# Mutating a nanobody against Nuclear receptor 2C2-associated protein

The target, Nuclear receptor 2C2-associated protein: MTSVIKDASSIRVSSVLNRDVKQFGKKYMFDDDVETCWNSDSGLPQYVILDFTEPVHVNELRIKFQGGFVGKDCQVQASNGESEFTHVTDFYPEDINSLQVFKVNDFPKGSTKVKILFAGSTDFFGRITIYKLDLLGGVS

The starting nanobody (VHH): QLQLVESGGGLVQAGGSMRLSCAASGSLIPNDGGWHRQAPGKQRELVAAIRGETIIYDDSVKGRFTISRDNTKNTVYLQMNSLKVEDTAVYYCARTVVSSRLHKYWGQGTQVTVSS

In silico complex, binder last:
């Protein structure tokens, strides 16, 4: 079980605070720097979408938020590229700064897209701050 | 660093009014502001928040409470009208600063007691 982040052909996020990609962009979730993070703008839902050129499977989600800007009522979703995203699992982060780990069971075979959906936030304006996002599994 | 100075609370009769203030001091300029409240034995809940021209209220206070701000004094205000006994709680100011990340600061809390 290894990180599949490096195998993604593209990664998209729902929004970036003040559209300032240089300071708050998606890349800061994957740079292993404890001082940098993705900051979304206001609004709900927020999300991260990963595309893959080959099918992947995901067994585990690891995510580190900034307390006060933590996702609520969250989902992992998947698609085979030809269909709409389907629900895989719910997860319910605590409003804390430490790395949180969530198991993902019954990940659909043939999936080439993964979506992490944050339906709510502990921030009233719907903002999300993530220092680290990792998906563990493999390329199938 | 940011310091928050809360003021205003106290005892008030049901149907009365009260204004809470939250002044920010220090070198940082907050991006938004709001209040949460916590009644005895209950979870802390959002009351009102303001960011730019966007204002959000909890349904239980809409039409009775008004949040506003004075940027020249770096202060946010919560005007509470038509107070009910169920509004009794400790009210906590929260302010957000944008730096390398979003950072939320909290006040020490202000007791509001509404008597019947």
């Amino acid at each position: 079980m290894t990180s599949v982040i490096k195998d993604a052909s593209s990664i998209r996020v729902s929004s970036v605070l003040n559209r300032d990609v240089k300071q708050f962009g998606k890349k800061y979730m994957f740079d292993d720097d404890v001082e940098t993070c993705w900051n979304s703008d206001s609004g709900l839902p927020q999300y991260v979408i990963l595309d893959f050129t080959e099918p992947v499977h995901v067994n585990e989600l690891r995510i580190k938020f900034q307390g006060g800007f933590v996702g609520k009522d969250c989902q992992v979703q998947a698609s085979n590229g030809e269909s709409e995203f389907t629900h895989v699992t719910d997860f319910y982060p605590e409003d804390i700064n430490s790395l949180q780990v969530f198991k993902v069971n019954d990940f659909p075979k043939g999936s080439t897209k993964v979506k992490i959906l944050f339906a709510g936030s502990t921030d009233f304006f719907g903002r999300i701050t993530i220092y680290k996002l990792d998906l563990l599994g493999g390329v199938s | 660093q940011l310091q928050l100075v809360e003021s205003g609370g106290g005892l008030v009769q049901a149907g009365g009014s009260m204004r809470l203030s939250c002044a920010a001091s220090g070198s940082l300029i907050p991006n938004d502001g709001g209040w949460h409240r916590q009644a005895p034995g209950k979870q802390r809940e959002l009351v009102a928040a303001i960011r730019g021209e966007t204002i959000i209220y909890d349904d239980s206070v809409k039409g009775r409470f008004t949040i506003s701000r004075d940027n020249t004094k770096n202060t946010v205000y919560l005007q509470m009208n038509s107070l009910k006994v169920e509004d009794t709680a400790v009210y906590y100011c929260a302010r957000t600063v944008v730096s390398s990340r979003l950072h939320k600061y909290w006040g020490q809390g202000t007791q509001v007691t509404v008597s019947s």

The site consisted mostly of target loops, with hydrophobic residues (L17, F69, F124, F125) among charged ones (E35, D123, R127). The binder's CDR2 and framework L46 covered the target's F124 and F125, its CDR3 lay across target L17, F24 and F69, and its CDR1 reached target R127.

All structures here were predicted, and each outcome reflects a model's rating of the interface rather than a measurement. Numbering is sequential along each chain and follows no antibody scheme.

## R51G/L102H

The R51G/L102H mutant scored far below the starting design. In CDR2, R51 had formed a salt bridge with target D41, hydrogen-bonded to S42 and leaned on F125. In CDR3, L102 had nestled among target L17, F69 and R127. The mutant could not be placed reliably. Both mutations plausibly cost nonpolar contact, but their effects could not be separated.

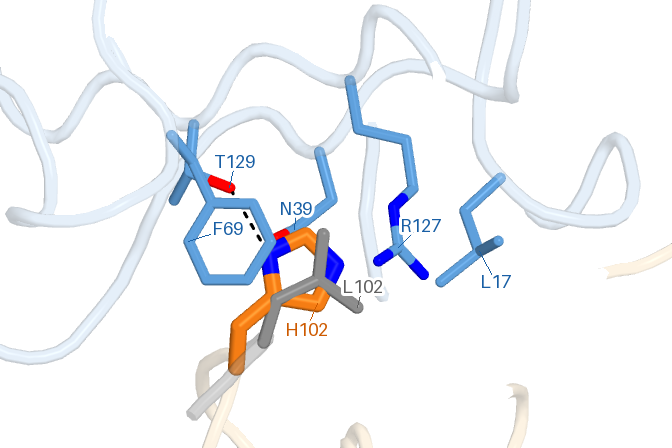
L102H, with the old side chain in gray, the new one in orange, and target residues including L17, F69 and R127 in blue. In every panel, a dashed line is a polar contact in that particular model; a bond that most other predictions lack is treated as absent in the text.

## T96N

T96N underperformed the start by a wide margin in silico. This CDR3 threonine had rested against target F69, and the mutant gave no trustworthy binding geometry. Asparagine is more polar and lacks threonine's methyl group, so it may be a poorer partner for the ring.

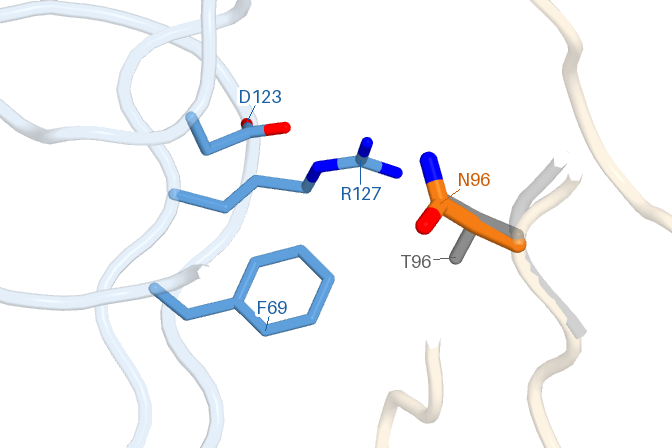
T96N beside target F69, D123 and R127.

## L102F

The calculation disfavored L102F relative to the start. Leucine had fitted between target L17, F69 and R127 while its backbone hydrogen-bonded to target N39. The mutant's placement was uncertain, but since phenylalanine is also hydrophobic, the loss suggests that size or shape matters here.

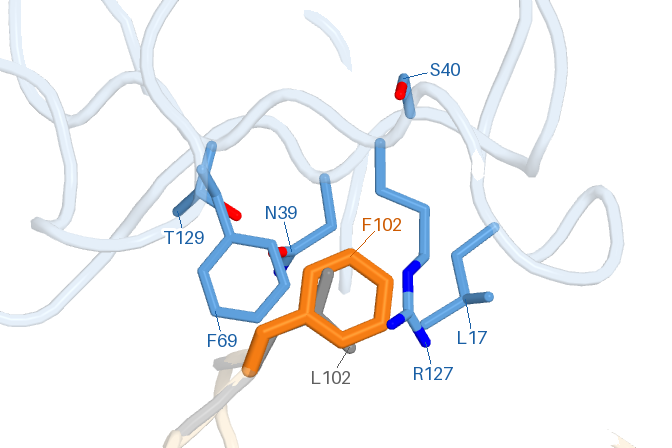
L102F among target L17, N39, F69 and R127.

## R51P/I56L

With R51P/I56L in CDR2, the design fell far below the start, and no dependable complex emerged. Proline removed the long side chain that had reached target D41, S42 and F125, and it restricts the backbone. Leucine shifted the branch point of a residue that had touched target F124 and F125. Either could have disturbed the covering of those rings.

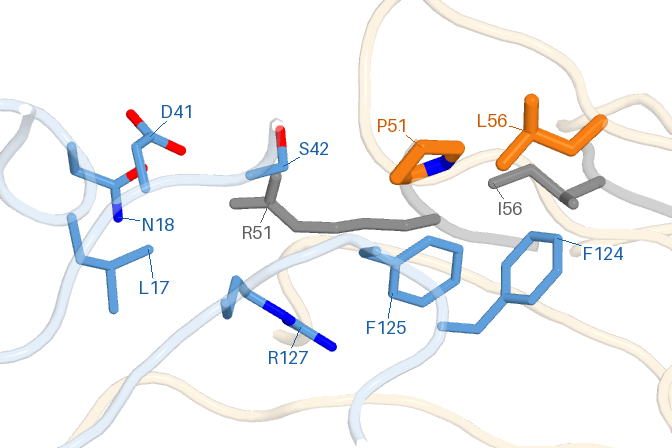
R51P/I56L with target D41, S42, F124 and F125.

## S100W

S100W scored about level with the start and was not kept. This CDR3 serine only grazed target Q23, F24, E35, C37 and N39, and tryptophan stayed similarly peripheral. The large ring apparently found nowhere useful to settle.

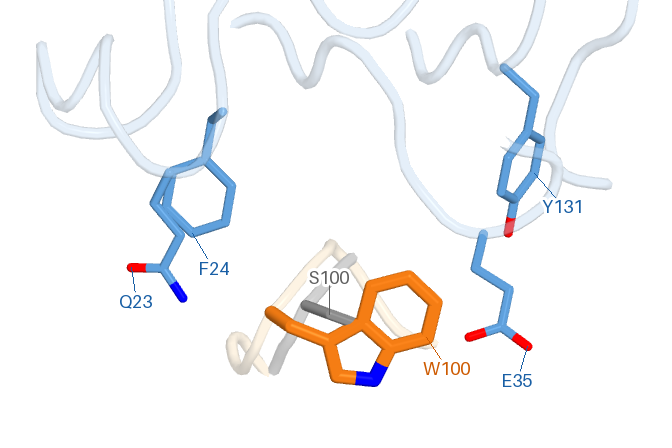
S100W near target Q23, F24, E35 and Y131.

## S99N

The calculation was indifferent to S99N, so the start remained the best design so far. Both residues hydrogen-bonded to target Q23 through the CDR3 backbone, which probably explains why the side chain mattered little.

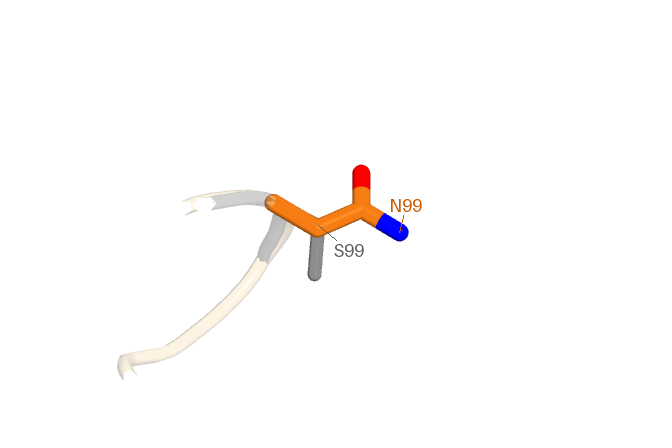
S99N, with no target residue near enough to draw.

## R101A

R101A greatly outperformed the start in silico and became the best design so far. The CDR3 arginine had looked useful, with a salt bridge to target E35, contact with C37 and Y131, and a hydrogen bond to Y131. Alanine kept only the nonpolar contact with Y131.

Next door, however, binder S100 gained a hydrogen bond to the backbone of target E35 and another from its own backbone to target N39. Removing the bulky arginine may have let the loop seat better, outweighing the lost salt bridge. R101A was carried forward.

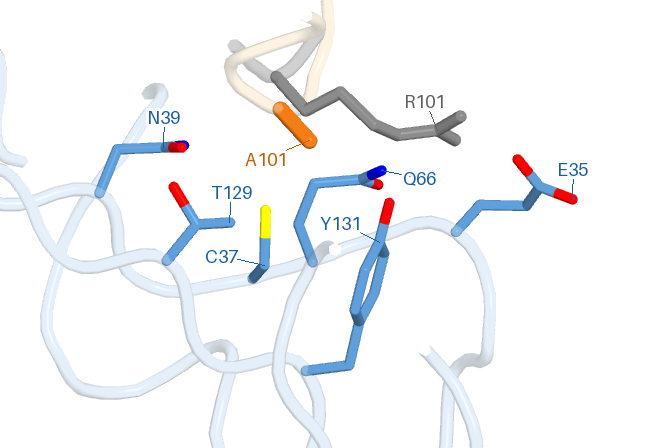
R101A beside target E35, C37, N39 and Y131.

## S100W/H103T

On the R101A background, S100W/H103T scored below the best design so far. Tryptophan kept the backbone bond to target N39 and met Q23, but lost serine's bond to the E35 backbone. CDR3 position 103 was marginal to the interface with either residue. The cost could have come from tryptophan in the altered loop or from H103T, and the contacts did not settle which.

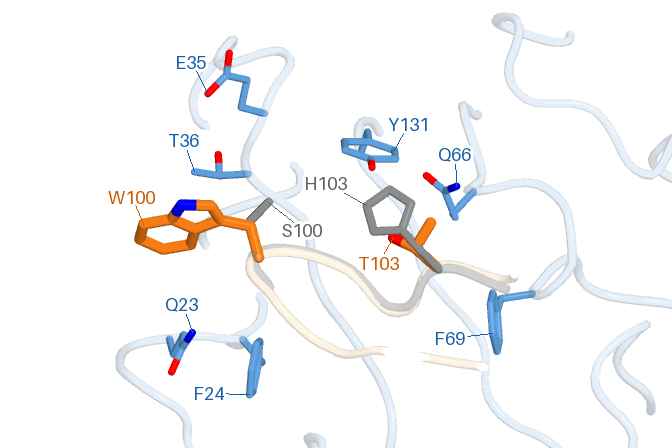
S100W/H103T with target Q23, E35, Q66 and F69.

## D32G/K104R

D32G/K104R was strongly disfavored by the calculation against the R101A design. D32 in CDR1 had formed a salt bridge with target R127, while K104 in CDR3 had paired with target D123 and lain against F69. The mutant had no reliable placement. Glycine removes a charge whereas arginine preserves one, making D32G the likelier culprit, though this pair could not establish that.

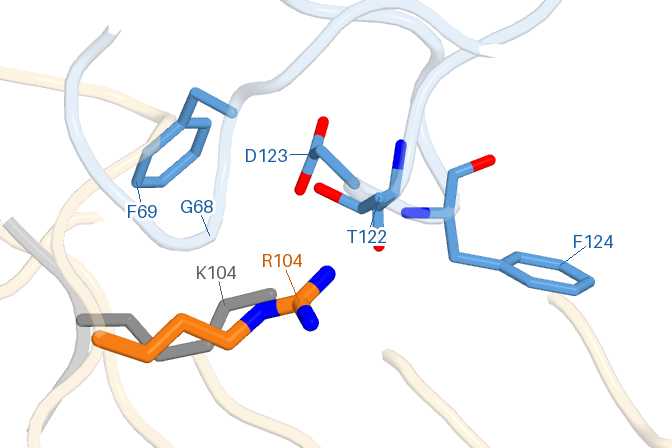
K104R laid onto the earlier design's pose, near target G68, F69 and D123.

## D32Q

D32Q alone scored far below the R101A design and left the binding geometry unresolved. Glutamine can hydrogen-bond but lacks the negative charge that paired with target R127. That salt bridge therefore appears important, although glutamine's extra length may also have hurt.

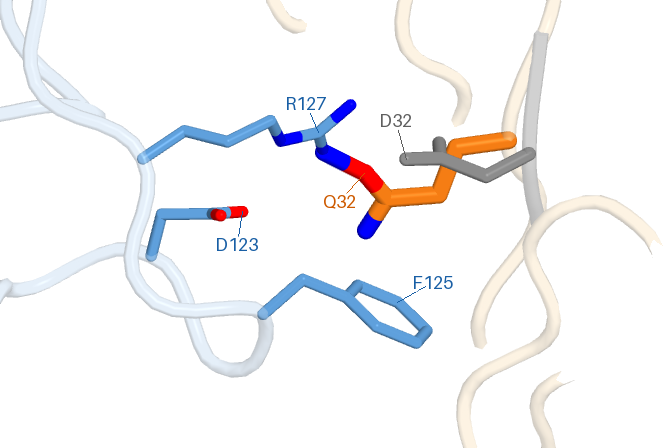
D32Q near target D123, F125 and R127.

## S100H/L102V

Combining S100H and L102V gave a mutant that badly underperformed the R101A design in silico. Both original residues had made backbone hydrogen bonds to target N39, and the mutant yielded no credible complex. Shorter, beta-branched valine may have failed to reach target L17 and F69, but histidine could share the blame.

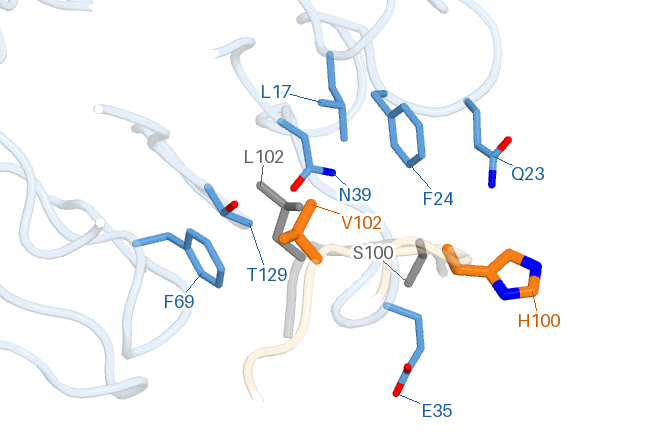
S100H/L102V among target L17, F24, E35, N39 and F69.

## T54Q

T54Q came out roughly even with the R101A design and was not retained. Either residue at this CDR2 position lay against target F125, suggesting some tolerance in how that contact is made.

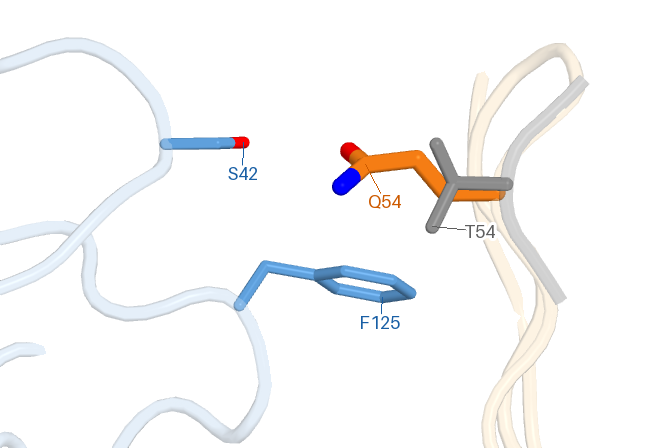
T54Q beside target S42 and F125.

## L102M/H103E

The L102M/H103E mutant scored below the R101A design. Methionine retained leucine's contacts with target L17, N39, F69 and R127, and glutamate merely brushed F69, so the contacts did not explain the drop. Methionine's flexibility and the added negative charge are both possible causes.

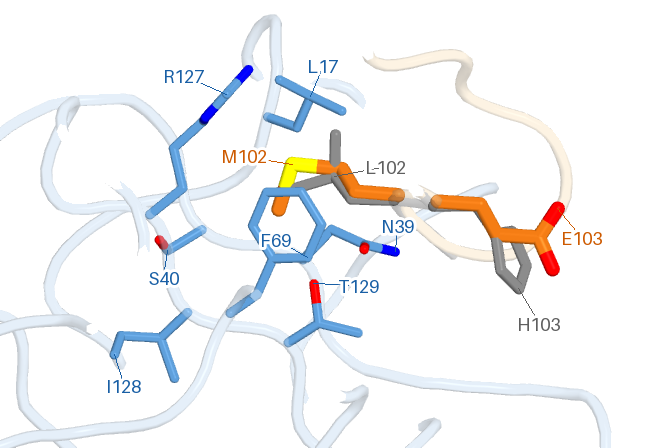
L102M/H103E with target L17, N39, F69 and R127.

## L102N

L102N was disfavored by the calculation compared with the R101A design. Asparagine kept the backbone bond to target N39, added another hydrogen bond to it and still touched F69, but lost contact with L17 and R127. The extra polar bond apparently did not repay the lost packing.

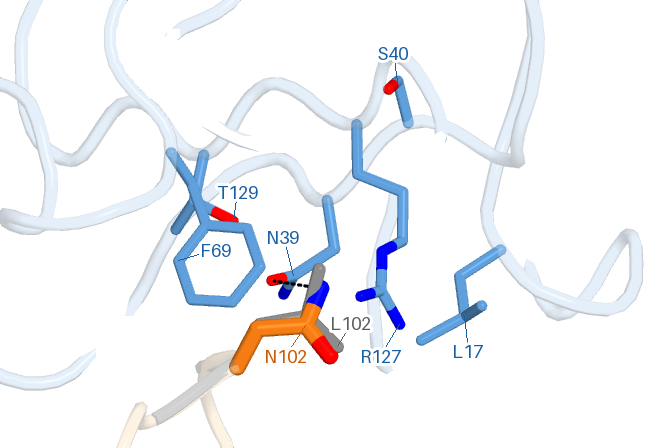
L102N among target L17, N39, F69 and R127.

## R51L/K104R

R51L/K104R outperformed the R101A design in silico, and both mutations joined the best design so far. L51 gave up the bonds to target D41 and S42 but stayed against F125, and it no longer put a positive charge near target R127. R104 preserved the contact with target F69 and the salt bridge to D123 and added a hydrogen bond to the G68 backbone, though its own charge came close to R127.

Neither mutation can be credited alone. Still, the salt bridge from position 51 was dispensable in this combination, and K104R was at least tolerated with binder D32 intact.

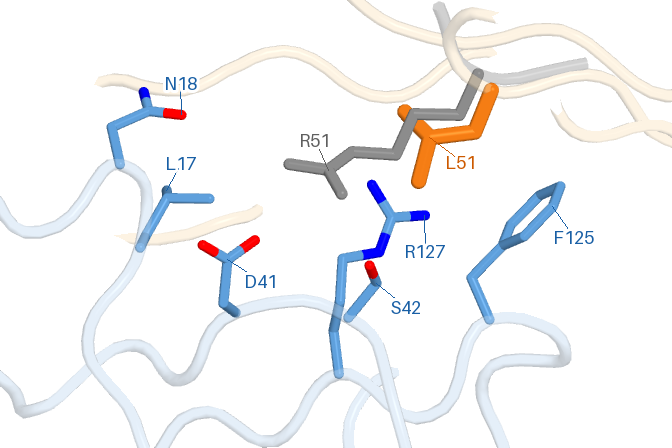
R51L near target D41, S42, F125 and R127.

## T96F

T96F scored far below the R51L/R101A/K104R design, and its position on the target could not be predicted with confidence. A phenyl ring may be too large for the space threonine occupied against target F69. Together with T96N, this suggests a need for a compact, partly nonpolar side chain.

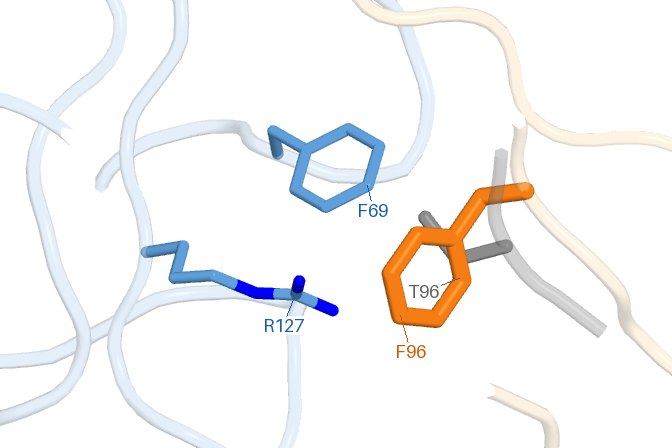
T96F beside target F69 and R127.

## N31I/S100R

N31I/S100R was favored by the calculation over R51L/R101A/K104R, and both mutations were kept. Position 31 in CDR1 only skimmed target R127 before and after. R100 retained the backbone bond to target N39 and lay along E35 instead of hydrogen-bonding to its backbone. A positive charge may suit that acidic neighbor, but no salt bridge was modelled, and N31I could also have contributed.

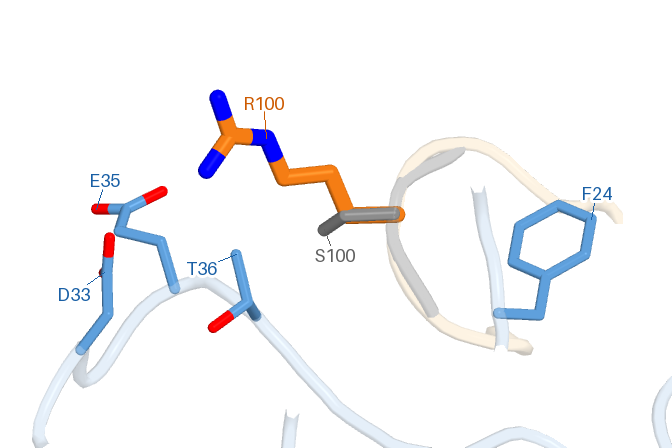
S100R near target F24, D33, E35 and T36.

## N31I/R51L/S100R/R101A/K104R

The best design overall: QLQLVESGGGLVQAGGSMRLSCAASGSLIPIDGGWHRQAPGKQRELVAAILGETIIYDDSVKGRFTISRDNTKNTVYLQMNSLKVEDTAVYYCARTVVSRALHRYWGQGTQVTVSS

It scored far above the start, and its interface was predicted with confidence.

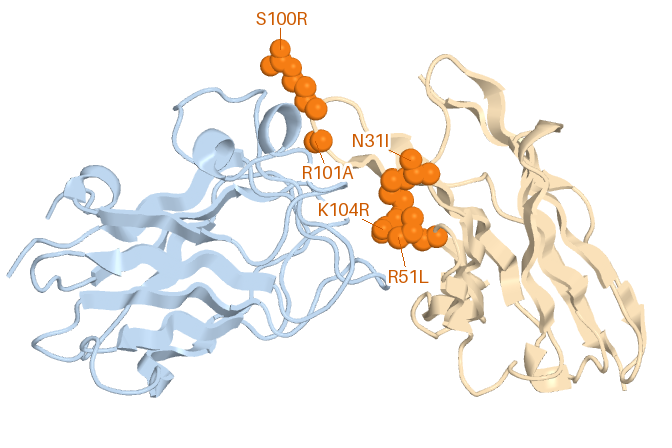
The whole final complex, with the target in pale blue, the binder in pale orange and side chains that differ from the start as orange spheres.

## What this target wants from a binder

The predictions favor close packing over two hydrophobic patches. Binder A49, L51, T54 and I56 surrounded target F125, with framework H36 and L46 against F124. Binder T96, V98 and L102 covered the patch formed by target L17, F24 and F69. Threonine was preferred at 96, and every mutant that replaced L102 lost ground.

Around that core, the predictions favor aspartate at binder position 32 for target R127, a positive residue at 104 for target D123, and a small residue at 101, with the backbone at 100 and 102 bonded to target N39. Binder positions 54 and 99 tolerated the polar swaps tried, while L51, R104, I31 and R100 gained support only in pairs.

The calculations argue against neutralizing binder D32, putting a larger or more polar residue at 96, swapping L102 for an aromatic or polar residue, and keeping arginine at 101 merely because it forms a salt bridge.